Researcher: What surface of the target does the binder cover?

Modeller: A patch of helices, strands and loops on HslO, an Hsp33 family chaperone from Lactobacillales. Every structure and binding outcome here is computed, not measured.

Researcher: The target, possibly a single domain, reads: ILEKMPVQFKCDCSKEKFATALIAVGIDELNAMIDEDQGAEAVCQFCNNKYHYSEEELIELRDEAIRNTKQK

The starting nanobody, numbered sequentially like the target, reads: QVQLVESGGGSVQAGGSLRLSCAASGKPASDYNFGWFRQAPGKEREGVAALISGLGFDYYADSVKGRFTVSLDNAKNTVYLQMNSLKPEDTALYYCAAEPLDNGGMLRPRRYDYWGQGTQVTVSA

Here is the predicted structure of the unmutated complex.
Amino acid sequence: ILEKMPVQFKCDCSKEKFATALIAVGIDELNAMIDEDQGAEAVCQFCNNKYHYSEEELIELRDEAIRNTKQK
Amino acid sequence: QVQLVESGGGSVQAGGSLRLSCAASGKPASDYNFGWFRQAPGKEREGVAALISGLGFDYYADSVKGRFTVSLDNAKNTVYLQMNSLKPEDTALYYCAAEPLDNGGMLRPRRYDYWGQGTQVTVSA
Repeated sequence: ILEKMPVQFKCDCSKEKFATALIAVGIDELNAMIDEDQGAEAVCQFCNNKYHYSEEELIELRDEAIRNTKQK
Repeated sequence: QVQLVESGGGSVQAGGSLRLSCAASGKPASDYNFGWFRQAPGKEREGVAALISGLGFDYYADSVKGRFTVSLDNAKNTVYLQMNSLKPEDTALYYCAAEPLDNGGMLRPRRYDYWGQGTQVTVSA
């Protein structure tokens, strides 16, 4: 069975793009998401693809956000 | 300044569905991120779902994922919360809130600048 590929109008969302957006949200919000939800589900507003971030993945994103603020 | 009015609350039995509306006025809804929050008696206000136009995704608390869906109708300048498979623990006063696109408040109510008055949802066993 051939996998259906979107034509050139496809949504360009990805788990990595939303991860970058989550890092940009900031350390305080990521900590709240880790503490309150222990995971997150982002749903693309254009194609409705769902991307799940485990607690470990959110912690990694938070740590990346911390590294971005400590760069000296 | 945007004004928000919630509607669509009511009483329903467990397993039922309701759709809440948050009518925005004064400014286009597309200029804001929106959050749905709820507060049960004796409990703190908690975030339920967020429509984050500034980042291009919707976000859900784990307690409601798979059951609730947030959406925006630009033509009606209205945000919706579709609530399916309702449980008695979903009983609460539900609020719609808005923030500027770059604010990133997600499900933290203190980050939201504009609030509606709330609409009651009651789910009986």

What does D58E in its CDR2 do?

Modeller: The variant is predicted to bind worse. The acidic side chain grows longer, but neither version docks reliably, so contacts cannot explain the loss.

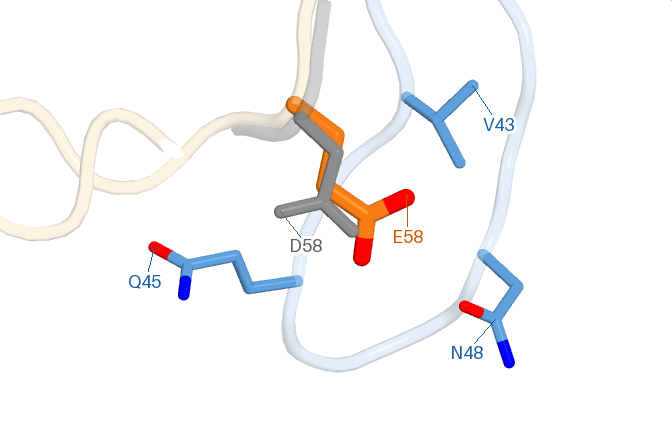
D58E near target V43, Q45 and N48, with the old side chain gray, the new one orange and target residues blue. The close-ups each come from a single predicted structure, whose polar contacts are dashed; the text goes by what most predictions agree on, which may be fewer bonds.

Researcher: And I52Y in CDR2 with R108N in CDR3?

Modeller: This is expected to be a weaker binder than the start. It adds a ring and removes a positive charge, with its placement still uncertain.

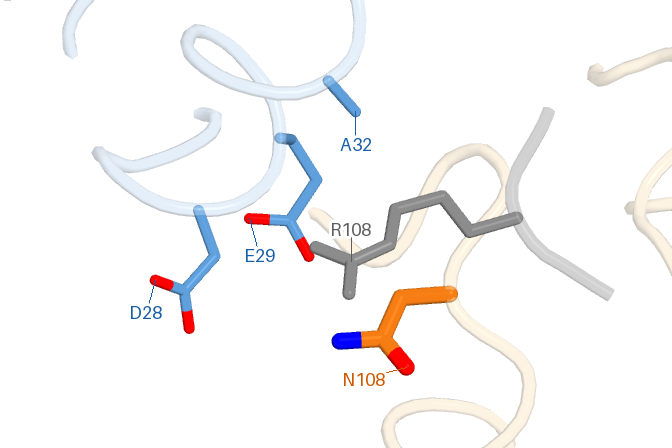
R108N with target D28, E29 and A32.

Researcher: What about G56K and F57M, both in CDR2?

Modeller: Predicted binding is worse. Lysine replaces a flexible glycine and methionine a rigid ring, but no dependable complex shows which matters.

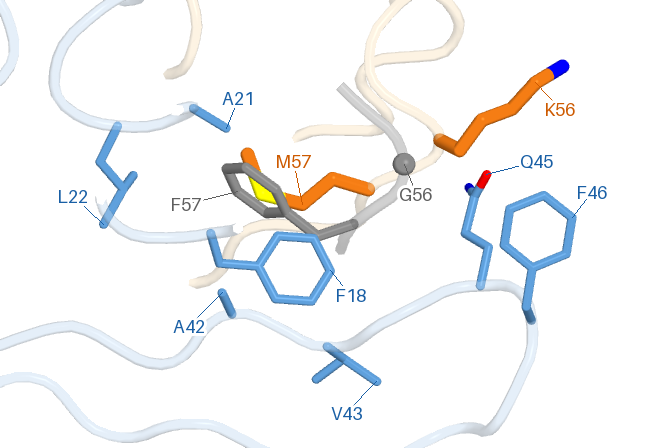
G56K and F57M with target F18, L22 and Q45.

Researcher: L51F, in the same loop?

Modeller: It is predicted to bind about as well as the start. The larger hydrophobe leaves the docking unresolved and is not kept.

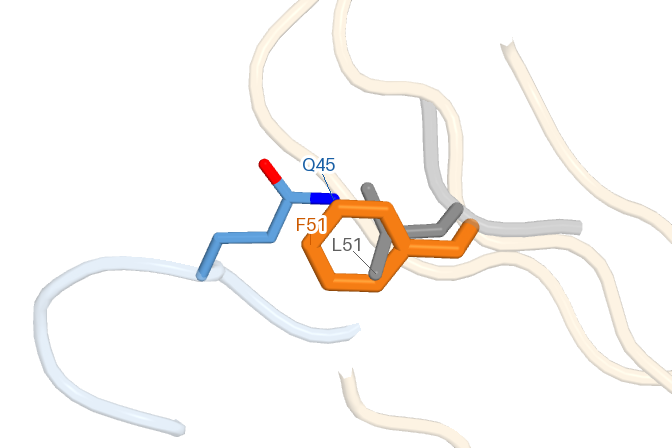
L51F beside target Q45.

Researcher: How about G56P with F57L?

Modeller: The pair is expected to give a weaker binder. Proline restricts the backbone and leucine shrinks the neighbouring side chain, though there are no trustworthy contacts to compare.

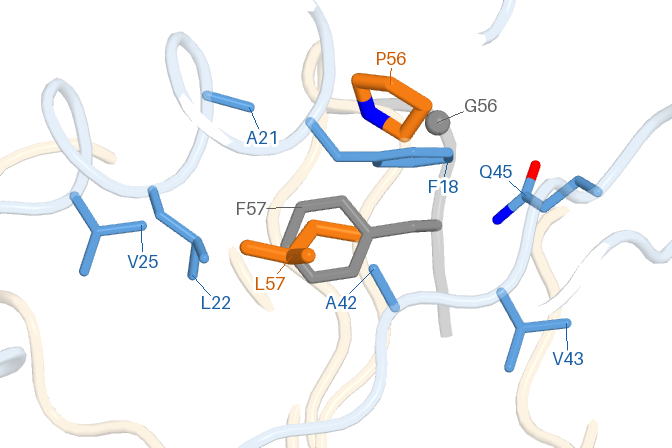
G56P and F57L with target F18, L22 and Q45.

Researcher: Suppose G56P comes with R111G in CDR3.

Modeller: That variant is predicted to bind worse. It stiffens one loop and strips a charge from another, without settling onto the target.

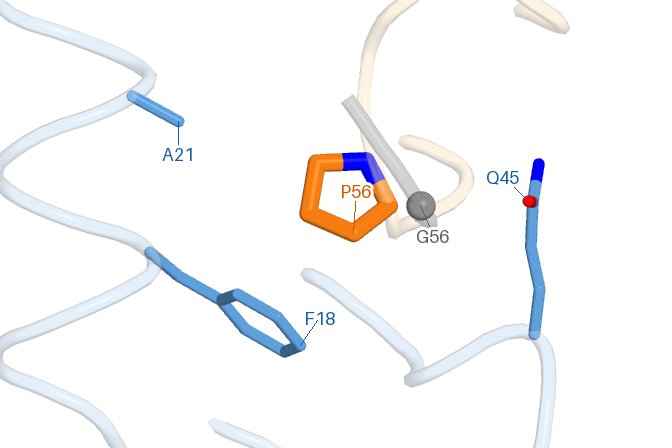
G56P with target F18, A21 and Q45.

Researcher: D58R and Y59T in CDR2?

Modeller: The expectation is a weaker binder. A charge is reversed and a ring lost, and the binding geometry stays undetermined. The start remains the incumbent.

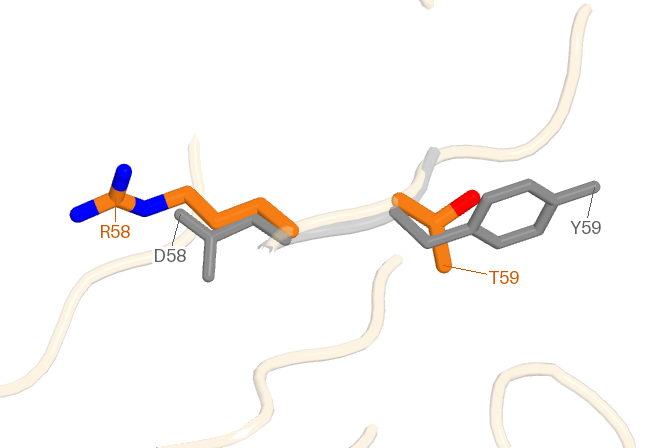
D58R and Y59T, with the old binder laid onto the new pose and no target residue close enough to draw.

Researcher: And F57M with D58N?

Modeller: This is predicted to bind better and becomes the incumbent. A credible complex now emerges. Binder M57 rests against target F18 and L22 and makes a backbone hydrogen bond to target Q45. Binder N58 pairs backbone to backbone with target V43 and hydrogen-bonds to Q45. Flexible methionine may suit the hydrophobic patch, and a neutral amide the glutamine, but neither replacement is tested alone.

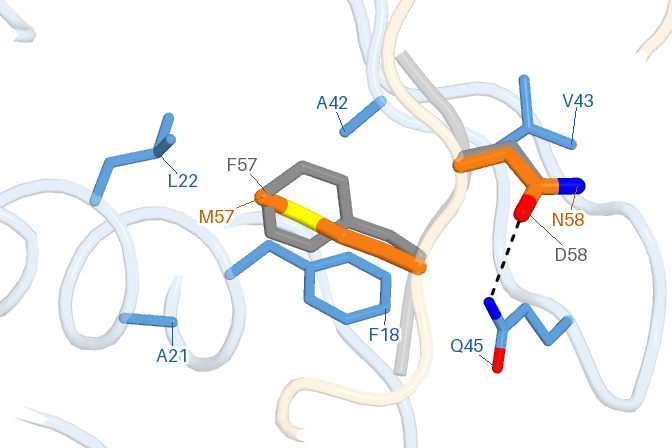
F57M and D58N with target F18, L22, V43 and Q45.

Researcher: What follows from N33T in CDR1 plus S53T in CDR2?

Modeller: The variant is expected to be a weaker binder than the incumbent. Binder N33 has no lasting contact and S53 only grazes target Q45, yet with both threonines the docking becomes uncertain. Such sparse contacts do not explain it.

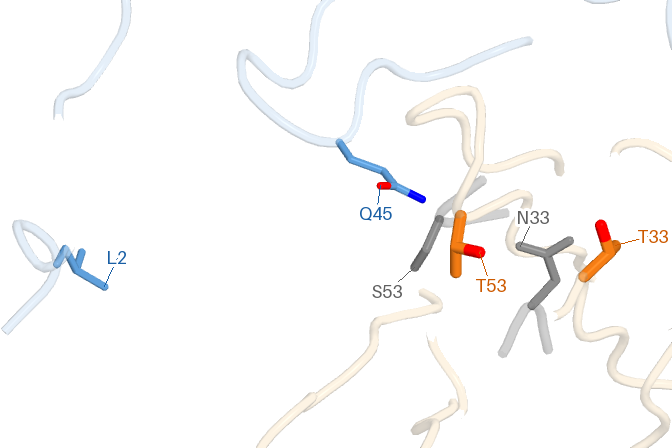
N33T and S53T with target L2 and Q45.

Researcher: M106Y, in CDR3?

Modeller: It is predicted to bind better and is carried forward. The methionine lies against target V25, E29 and M33, whereas tyrosine covers L22, V25 and M33. Its broad ring plausibly fits this hydrophobic helical surface more fully. Elsewhere, binder M57 trades target L22 for A42, binder Y59 picks up L22, and framework D62 gains a hydrogen bond to target H52.

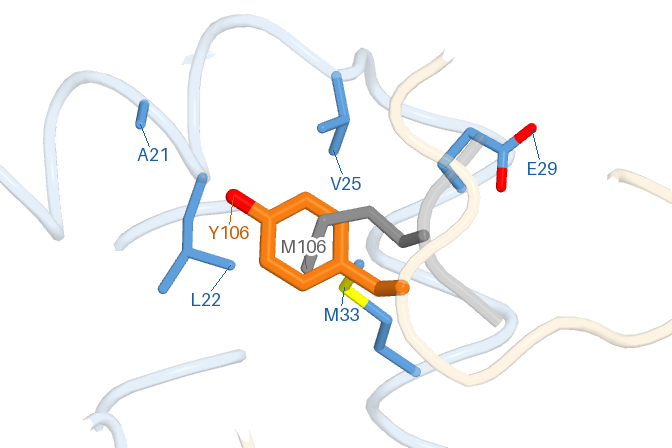
M106Y with target L22, V25, E29 and M33.

Researcher: What does G56T do?

Modeller: It is expected to be a far weaker binder. The glycine makes a backbone-to-backbone hydrogen bond with target Q45, while the threonine variant has no reliable placement. This spot may need glycine's small size or backbone freedom.

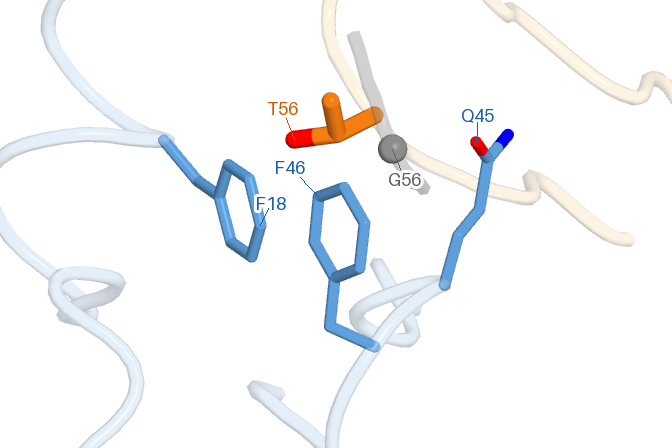
G56T with target F18, Q45 and F46.

Researcher: And L51F together with I52V?

Modeller: Predicted binding is far worse. Both original residues merely brush target Q45. Now F51 presses against it and V52 makes a backbone hydrogen bond to it, so the added contacts do not account for the result. L51F alone makes little difference on the starting design, but that different background cannot pin the loss on I52V.

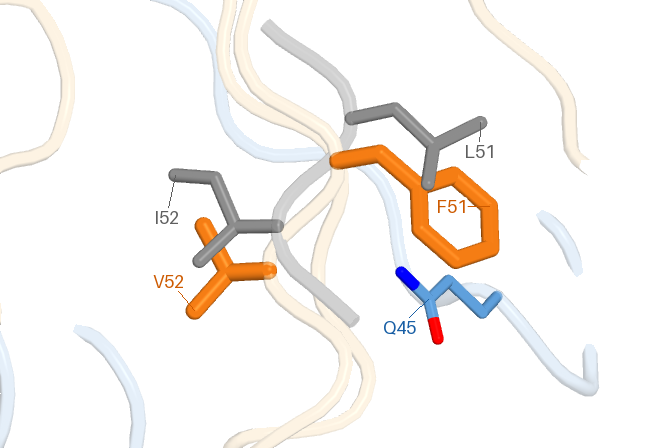
L51F and I52V beside target Q45.

Researcher: L51M with G56E?

Modeller: This variant is predicted to bind worse. Binder M51, like leucine, hardly reaches target Q45. Binder E56 keeps the backbone bond to Q45 and leans on target F46, and binder N58 gains packing with Q45. However, E56 sits near the like-charged target D12. Repulsion could add to the cost of losing glycine, although L51M may also contribute.

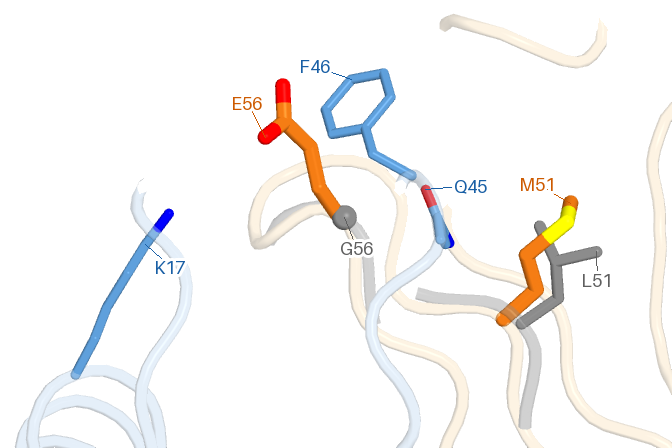
L51M and G56E with target K17, Q45 and F46.

Researcher: How does I52V fare with R108L?

Modeller: The result is expected to be a much weaker binder. In the incumbent, I52 skims target Q45, while R108 lies against target E29 and A32 and forms a salt bridge with E29. The variant no longer docks convincingly. Leucine cannot pair with an acid, but I52V appears in another large loss, so either could be responsible.

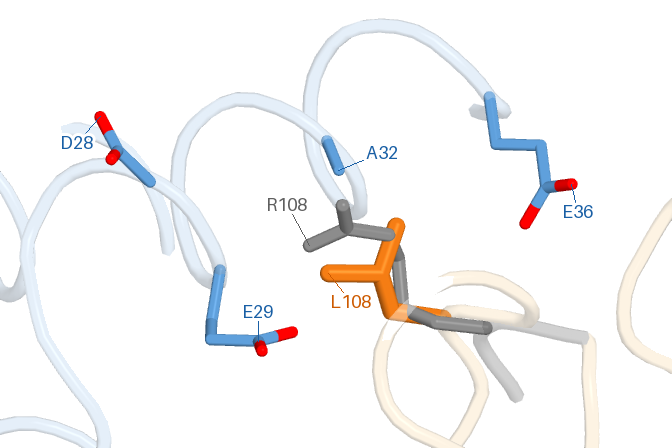
R108L with target D28, E29, A32 and E36.

Researcher: R111H by itself?

Modeller: It is predicted to bind about the same, so the incumbent stays. Arginine's salt bridge with target E29 gives way to a faint histidine contact, suggesting that this bridge is dispensable.

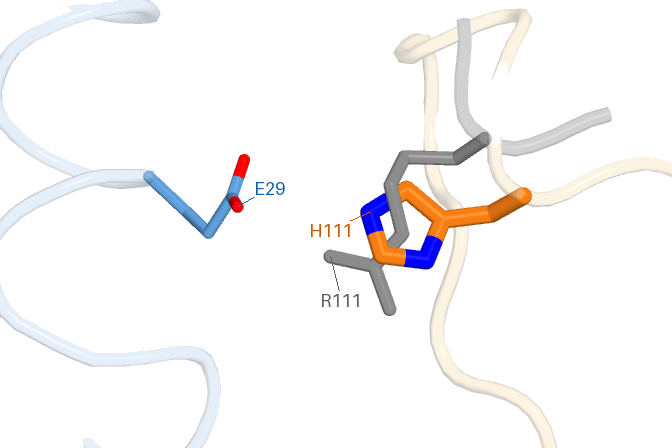
R111H beside target E29.

Researcher: And R111H with F34M in CDR1?

Modeller: That is expected to be a far stronger binder, and it takes over as incumbent. In place of arginine's salt bridge, H111 hydrogen-bonds to target E29 and nestles against it. Binder R108 moves its salt bridge from target E29 to E36 and gains contact with M33, while binder Y59 adds a hydrogen bond to target D37. Neither F34 nor M34 contacts the target steadily. Since R111H alone changes little, F34M appears to matter, by itself or with the histidine, perhaps by adjusting how the loops sit.

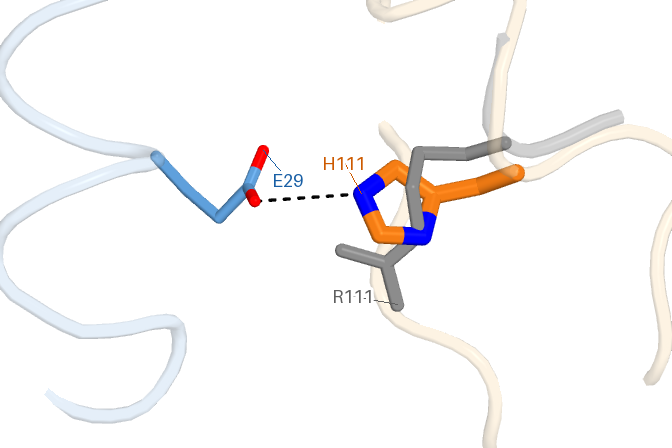
R111H, from the variant also carrying F34M, beside target E29.

Researcher: Which design is best overall?

Modeller: That one, carrying F34M, F57M, D58N, M106Y and R111H. It is predicted to bind far better than the start, with a confidently modelled interface.

Its sequence is: QVQLVESGGGSVQAGGSLRLSCAASGKPASDYNMGWFRQAPGKEREGVAALISGLGMNYYADSVKGRFTVSLDNAKNTVYLQMNSLKPEDTALYYCAAEPLDNGGYLRPRHYDYWGQGTQVTVSA

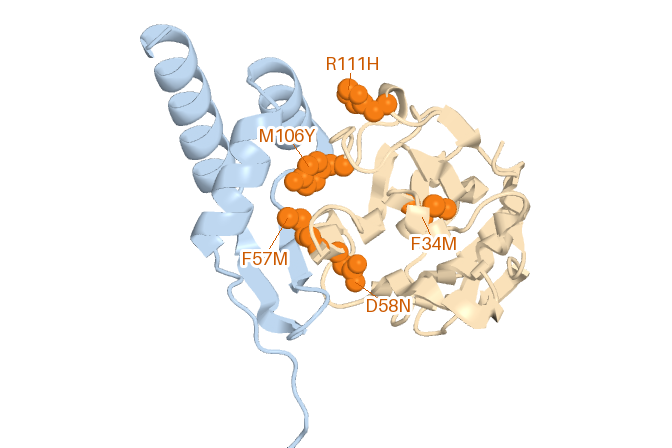
The final complex, with the target pale blue, the binder pale orange and side chains differing from the start as orange spheres.

Researcher: What does this target want from a binder?

Modeller: The predictions favor backbone pairing along its exposed strand and adjoining loops. Binder G56, N58, Y60 and D62 meet target Q45, V43, E41 and D37/G39, respectively. Glycine is preferred at 56 and a neutral amide works at 58, while framework D62 and K65 offer polar groups to target H52.

They also favor hydrophobic cover nearby: binder L55 on target A21, M57 on F18 and A42, and aromatic Y106 on L22, V25 and M33. The target's acids suit positive or hydrogen-bonding partners, with binder R108 at E36 and D37, Y59 at D37, and R110 and H111 at E29. Methionine at binder 34 is favored alongside H111, despite making no steady contact.

The predictions discourage replacing G56, especially with threonine. With less certainty, because those replacements come in pairs, they also argue against putting an acid near target D12, altering binder I52 or removing the charge of binder R108.